User: The target is a bacterial DUF2155 domain-containing protein.

Target sequence: MVHQVISVSFLASVLSACQERTEKPHDKLQPSTSHRTTKEKTVIVPPDVIRRWKAVRIAVIDKTRGTENIYVVPIGATFPVPSSALSITVEAFLPAFTMEGATITTSSNELVNPGAKVRISEHGSTVFQGWLFSKFPNTHAVTNPKYGFSLIGVVPASR

Starting minibinder sequence: MSERIRRLIRNFERSIEGDDLEDIILSYHQLYAELEREGDDELYRRYRRIYERVMRERRRRERRR

Modelled complex:
Amino acid sequence: MVHQVISVSFLASVLSACQERTEKPHDKLQPSTSHRTTKEKTVIVPPDVIRRWKAVRIAVIDKTRGTENIYVVPIGATFPVPSSALSITVEAFLPAFTMEGATITTSSNELVNPGAKVRISEHGSTVFQGWLFSKFPNTHAVTNPKYGFSLIGVVPASR
Amino acid sequence: MSERIRRLIRNFERSIEGDDLEDIILSYHQLYAELEREGDDELYRRYRRIYERVMRERRRRERRR
């Protein structure tokens, strides 16, 4: 199987070489010495976006109870989820997410590709930190056994 | 295939060689959005399958401490 060597080398090299460095388990104690393993992204939110959008709608799926609840979370605020130990901080909203190198911003103020940067904690411990996209299933990014989170809408500042 | 899509593909392929999970997710999302806009079903399915495979492998590694 001659082409197997090329195919296996191509895909296997890419996956094997890169992925071993992300699996240094004893470094989970890492006291910020691992800054080389994470590239910091700069998020730029134009003032027009801040003026137009005031909150996002986030669906919180409780996998142990089999329930789903939708909350309106103000952008820039920490929101305690009722009757739970969860809190949701929405750090930024971009109506048309785009990325150039390490810079994240929006290509317009239209809801072309909405994304929200969030930090979600349970009892003060982070259970999710990253981006939720309304047009992209976020369940592939980080799987939490107890919860699922989805960006399902946005609330304009004046309507 | 446009030059913008070629650049996004290269960026995604570079990202899966690295150790920054967020970079993989964000570069894929940007590629996905552009492929959806252009309506190229073959490229869309191809890169979705690659992404799903990469993410399954990354989740498996997280469980293996």

Expert: All structures and binding effects discussed here are computed, not measured.

User: Would the binder's Gln30→Thr/Arg37→His design be preferred over the starting one?

Expert: Yes, it is predicted to bind better and becomes the baseline. In helix 2, Thr30 keeps Gln30's hydrogen bond to the backbone of target Met99, but rests against target Thr98 instead of hydrogen-bonding to it. His37 gives up a faint contact with target Val112. The binder shifts: its Arg4 gains a hydrogen bond to Thr98, its Ala33 meets target Asn113, and its His29 leaves target Phe97 and now bonds to Asn113 through the backbone. The shorter threonine may allow better seating, though neither substitution is isolated.

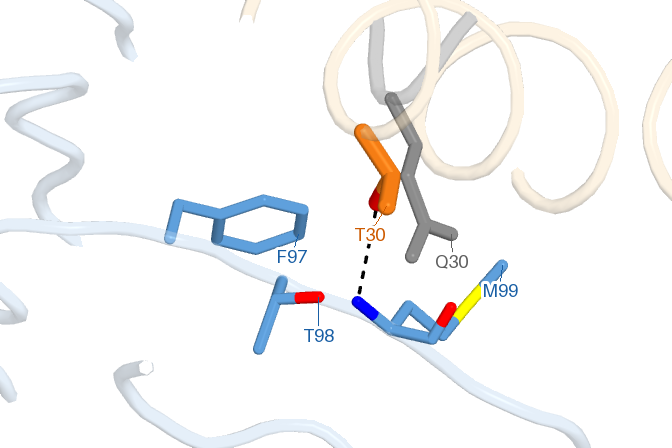
Gln30→Thr beside target Phe97, Thr98 and Met99, with the old side chain gray, the new one orange and target residues blue. Only one of the repeated predictions is pictured each time, with dashes for its possible hydrogen bonds; the description keeps to bonds found in a majority of the models.

User: Does Leu21→His/Tyr51→Asp leave affinity intact?

Expert: No, predicted affinity drops sharply. Neither position touches the target steadily before or after, so contacts don't explain it. Polar replacements for large hydrophobic side chains might disturb the binder's own packing.

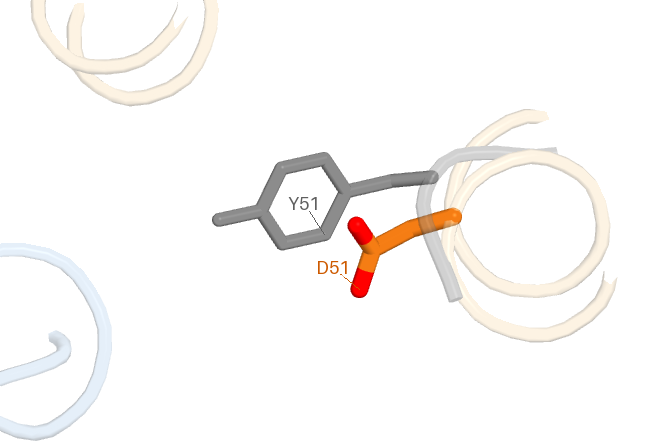
Tyr51→Asp, with no target residue near enough to draw.

User: Does Leu26→Lys/Glu62→Gln make a better or a worse binder?

Expert: A much worse one, by prediction, with no reliable placement on the target. Leu26, in helix 2, sits against target Phe97, Met99, Trp131, Phe133 and Lys41, whereas Glu62, in helix 3, only grazes target Thr143. The likely problem is a positive charge pushed into a hydrophobic patch beside a lysine.

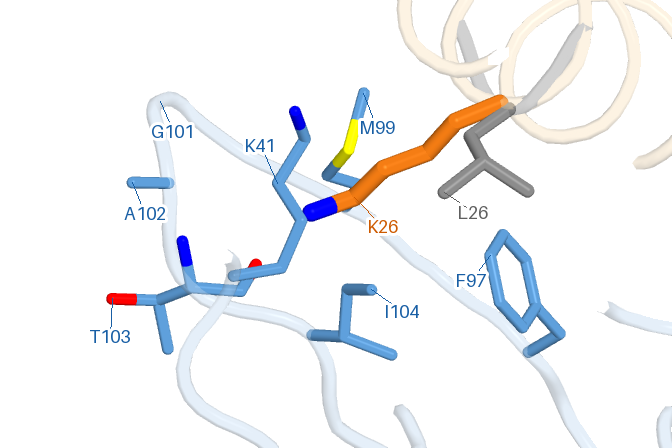
Leu26→Lys overlaid on the baseline pose, near target Lys41, Phe97, Met99 and Ile104.

User: In what direction, if any, would Arg4→Tyr/Glu36→Pro move binding?

Expert: Steeply downward in the prediction, and the pose moves. In helix 1, Tyr4 keeps the hydrogen bond to target Thr98 but loses the salt bridge to target Glu100. Pro36 loses the salt bridge to target Lys135. Proline also lacks the backbone NH that a helix relies on, so distortion of helix 2 is a plausible cause.

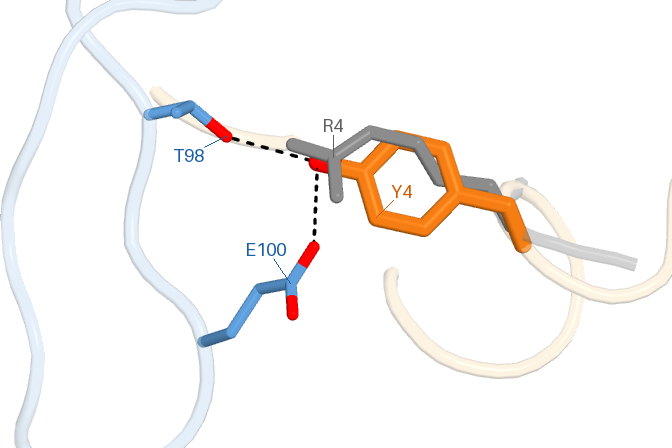
Arg4→Tyr beside target Thr98 and Glu100.

User: Would Leu26→Lys/Tyr28→Leu be preferred over the baseline?

Expert: No, the baseline is expected to bind far better, and this design finds no convincing pose. Tyr28 only brushes target Phe136, while Leu26 fills the hydrophobic patch. The same collapse with a different partner substitution strengthens the suspicion against Lys26.

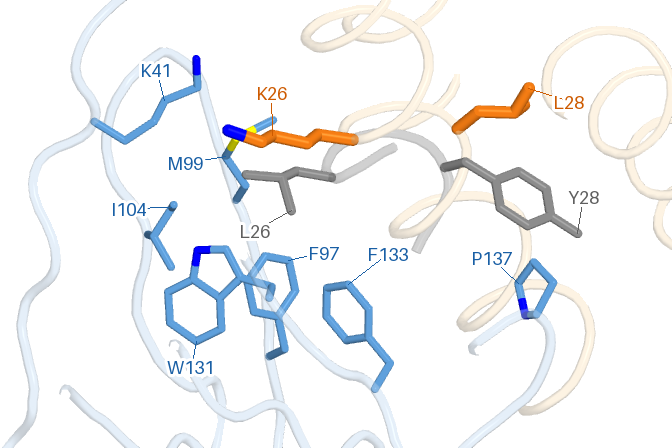
Leu26→Lys/Tyr28→Leu overlaid on the baseline pose, near target Phe97, Met99, Trp131 and Phe133.

User: Does affinity survive Arg48→Lys/Tyr51→Arg?

Expert: No, computed affinity falls heavily. Lys48, in helix 3, loses the arginine's packing against target Phe136, and the binder repositions, bringing its Glu36 onto that ring. Position 51 has no steady target contact either way. Both designs that put a charge there fare badly, hinting that the tyrosine supports the fold.

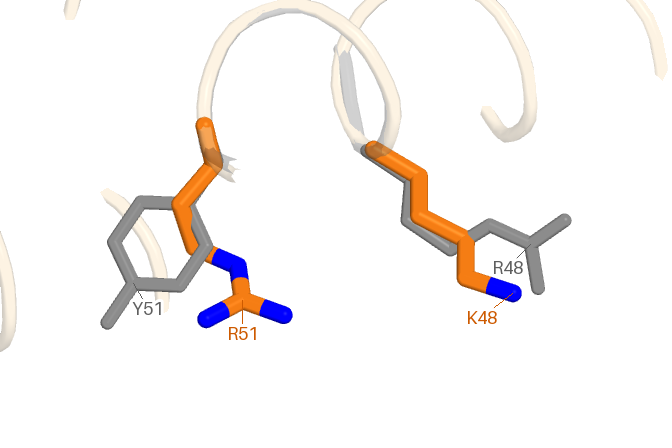
Arg48→Lys/Tyr51→Arg, with no target residue close enough to show.

User: Is the binder better or worse with Asp23→Trp/His29→Asp?

Expert: Far worse in the model, with no dependable pose. Asp23 forms a salt bridge with target Lys41 that tryptophan cannot make. His29 lies against target Phe133 and Phe136, aromatic neighbours that probably suit a ring better than a carboxylate. Either substitution could be responsible.

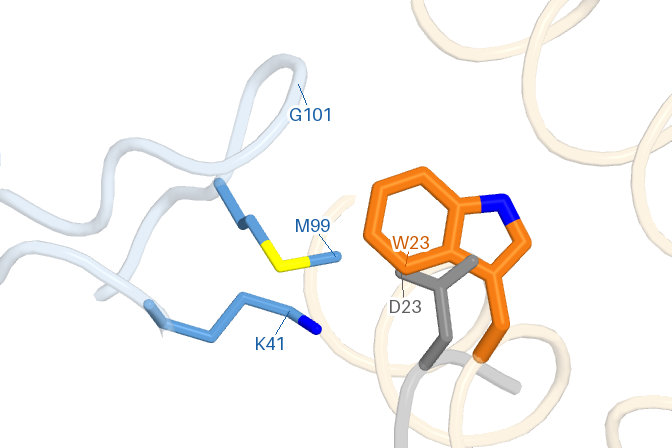
Asp23→Trp overlaid on the baseline pose, near target Lys41, Met99 and Gly101.

User: Which way, if at all, would Met55→Gln/Arg59→Leu move binding?

Expert: Downward, as predicted. Both helix 3 positions lose touch with target His140: Met55 grazes it, and Arg59 hydrogen-bonds to its backbone, which leucine's side chain cannot do. New packing by binder Asp23 and His29 apparently does not compensate.

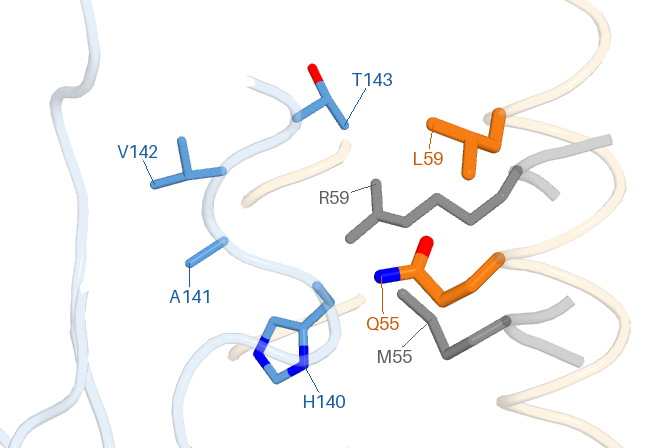
Met55→Gln/Arg59→Leu near target His140, Ala141, Val142 and Thr143.

User: Would Arg4→Ser/Arg48→Ala be favored over the baseline?

Expert: No, the baseline is predicted to bind better. Ser4 reaches neither target Thr98 nor Glu100, and Ala48 leaves target Phe136, although binder Tyr51 picks up target His140. Trimming both long side chains may cost too much together, but this doesn't show that either is essential.

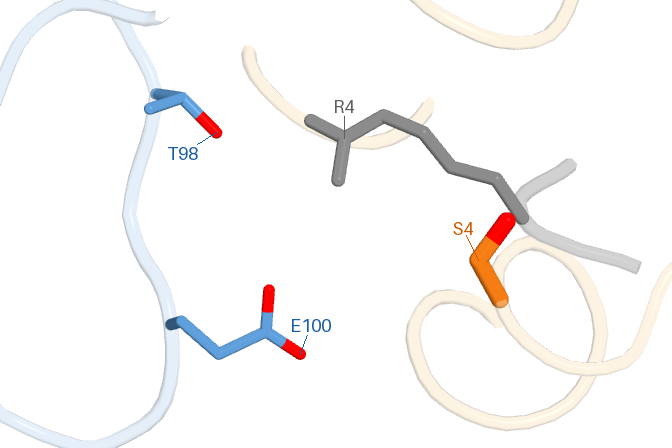
Arg4→Ser near target Thr98 and Glu100.

User: Does Arg7→Leu/Asp23→Gly preserve affinity?

Expert: No, modelled affinity drops a long way, and the pose changes. Leu7, in helix 1, loses the salt bridge to target Glu100, and Gly23 loses the one to target Lys41, which it now hardly touches. Poorer charge matching may contribute, as may glycine loosening helix 2.

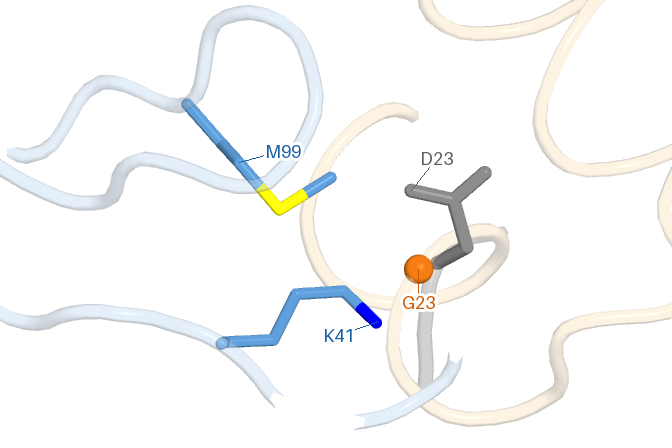
Asp23→Gly near target Lys41 and Met99.

User: Does Ser27→Thr/Tyr32→Asn give a better or a worse binder?

Expert: A better one, by prediction, and it becomes the baseline. Thr27 skims target Met99 just as serine does. Asn32 stays against target Phe136 but gives up the tyrosine's contact with target Lys135. Elsewhere, binder Leu21 meets target Ala141, Tyr51 meets target Thr139, and Arg59 hydrogen-bonds to the backbone of target Asn138. Less bulk at 32 may let these surfaces settle together, though Thr27 could also contribute.

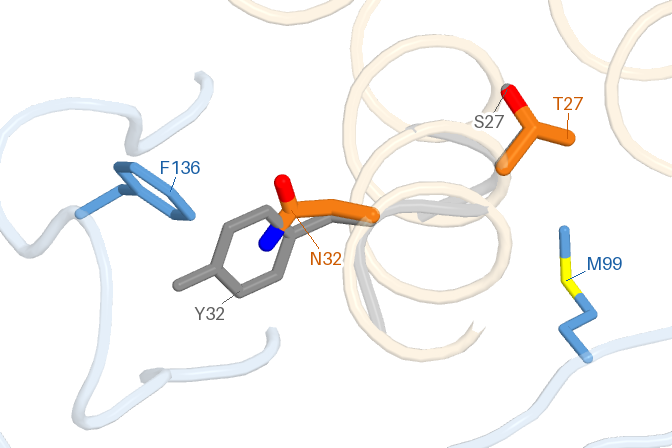
Ser27→Thr/Tyr32→Asn beside target Met99 and Phe136.

User: Where, if anywhere, would Ser15→Ala/Tyr28→Phe move binding?

Expert: Upward in the prediction, so both substitutions join the baseline. Position 15 stays off the target, Phe28 packs against target Phe136 as tyrosine does, and binder Arg59 loses its bond to target Asn138. Contacts therefore don't explain the gain. Alanine may steady helix 1, or dropping the hydroxyl may suit the nonpolar setting at 28.

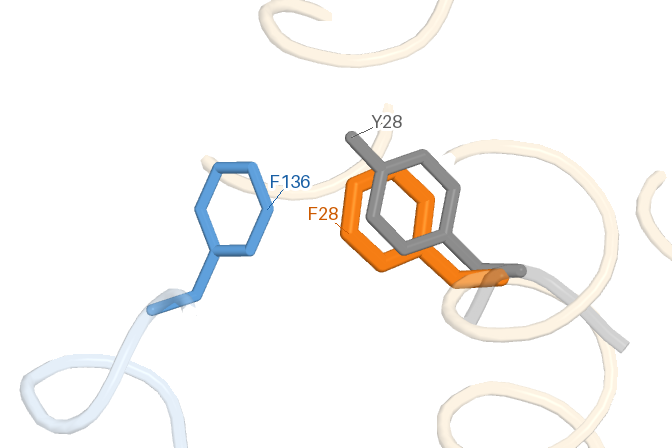
Tyr28→Phe beside target Phe136.

User: Would Leu26→Val/Thr30→Trp be preferred for engaging the target?

Expert: No, the baseline is expected to bind much better. Val26 still touches the hydrophobic patch and adds target Thr38. Trp30 hydrogen-bonds to target Thr98 and packs against it and Met99, but loses the bond to Met99's backbone. The binder shifts, separating its Arg4, Asp23 and Tyr51 from target Thr98, Lys41 and Thr139, respectively. A shorter anchor and a bulky neighbour probably seat the helix poorly.

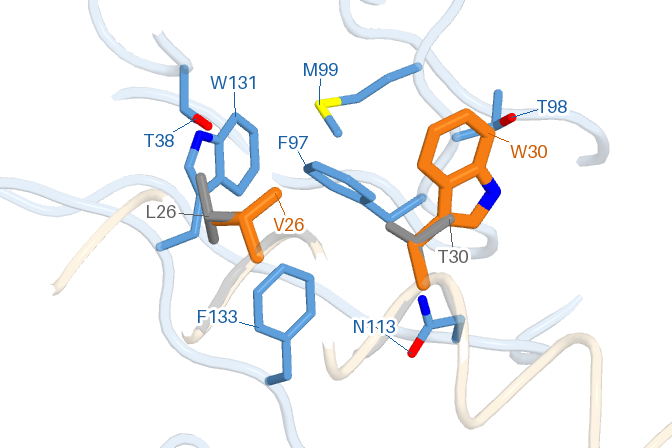
Leu26→Val/Thr30→Trp near target Phe97, Thr98, Met99, Trp131 and Phe133.

User: Does Arg48→Ala/Arg61→Gln leave affinity intact?

Expert: Yes, predicted affinity is about the same, and the baseline stays. Ala48 still touches target Phe136, now joined by binder Tyr51, and position 61 remains off the target. Binder His29 and Asn32 gain contact with target Lys135, while Asp23 loses its salt bridge to target Lys41. Neither that bridge nor Arg48 appears indispensable here.

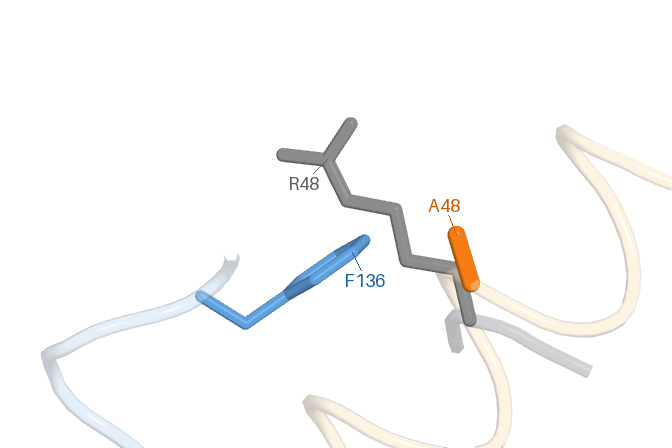
Arg48→Ala beside target Phe136.

User: Is Leu26→Asn/Met55→Phe a better or a worse binder?

Expert: A worse one, as modelled. Asn26 keeps target Phe97 and Met99 but loses Trp131 and Phe133. Phe55 retains methionine's contact with target Thr139 and adds His140, which binder Ile25 and Arg59 also reach. These gains seemingly fail to offset a smaller, polar side chain in the hydrophobic patch.

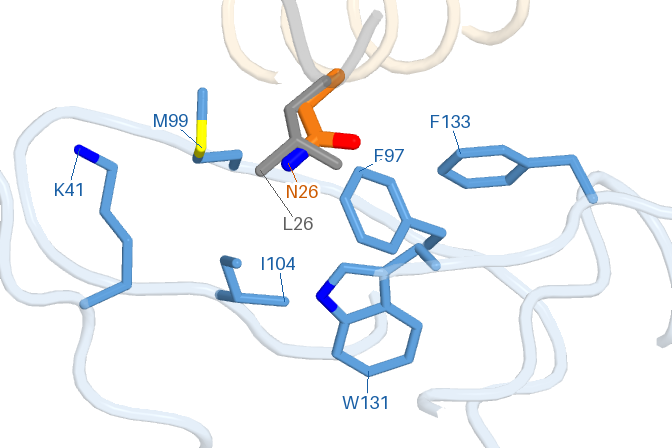
Leu26→Asn near target Phe97, Met99, Trp131 and Phe133.

User: In what direction, if any, would Leu43→Ala/Glu62→Ala move binding?

Expert: Predicted binding stays put, and so does the baseline. Position 43 has no steady target contact, and Ala62 loses only a glancing one with target Thr143. These helix 3 side chains seem to contribute little.

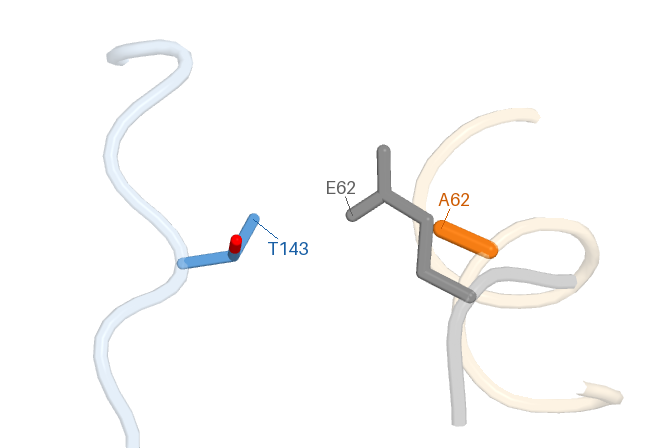
Glu62→Ala near target Thr143.

User: Would Arg4→Gln/Glu62→Asp be preferred over the baseline?

Expert: No, neither is predicted to bind appreciably better, so the baseline stands. Gln4 loses the links to target Thr98 and Glu100, and Asp62 leaves target Thr143. Arg4 thus looks dispensable here, perhaps because Arg7 also pairs with Glu100. The earlier setbacks involving position 4 may owe more to their partner substitutions or that earlier baseline.

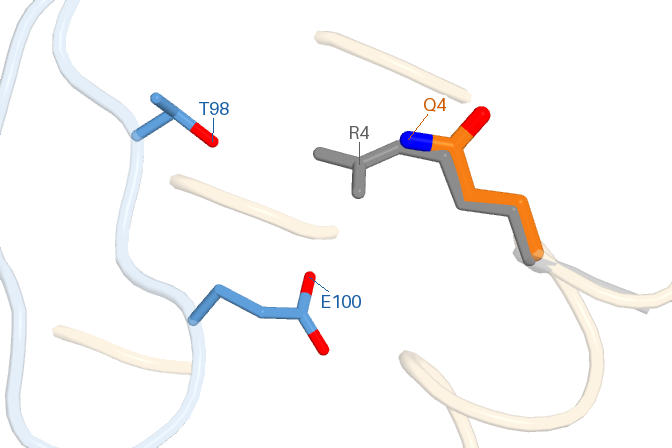
Arg4→Gln near target Thr98 and Glu100.

User: Which design is best overall?

Expert: The one carrying Ser15→Ala/Ser27→Thr/Tyr28→Phe/Gln30→Thr/Tyr32→Asn/Arg37→His. It is predicted to bind far better than the start, with a confidently modelled interface.

Its sequence is: MSERIRRLIRNFERAIEGDDLEDIILTFHTLNAELEHEGDDELYRRYRRIYERVMRERRRRERRR

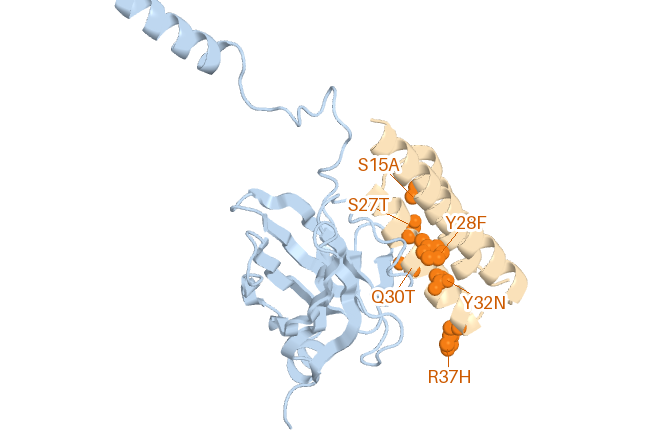
The whole final complex, with the target pale blue, the binder pale orange and side chains that differ from the start as orange spheres.

User: What does this target want from a binder?

Expert: The predictions favor a hydrophobic face on helix 2, centred on Leu26 against target Phe97, Met99, Trp131 and Phe133. Binder Ile25 and Leu21 extend it to target Ala141. Around target Phe136, they favor rings at binder positions 28 and 29, with the smaller Asn32 alongside. A compact Thr30 suits target Thr98 and the Met99 backbone, and helix 3 adds Tyr51 and Met55 against target Thr139.

Complementary charges line the edges: binder Arg7 faces target Glu100, Asp20 and Asp23 face Lys39, Asp23 also meets Lys41, and Glu36 faces Lys135. Not every contact is needed, since Arg4, Arg48 and Glu62 can each be replaced in the improved design at little predicted cost.

The predictions disfavor charged, polar or shorter replacements for Leu26, charges at 51, aspartate at 29, tryptophan at 23 or 30, and proline or glycine in helix 2. Because the substitutions come in pairs, each preference is an inference, with keeping Leu26 the best supported.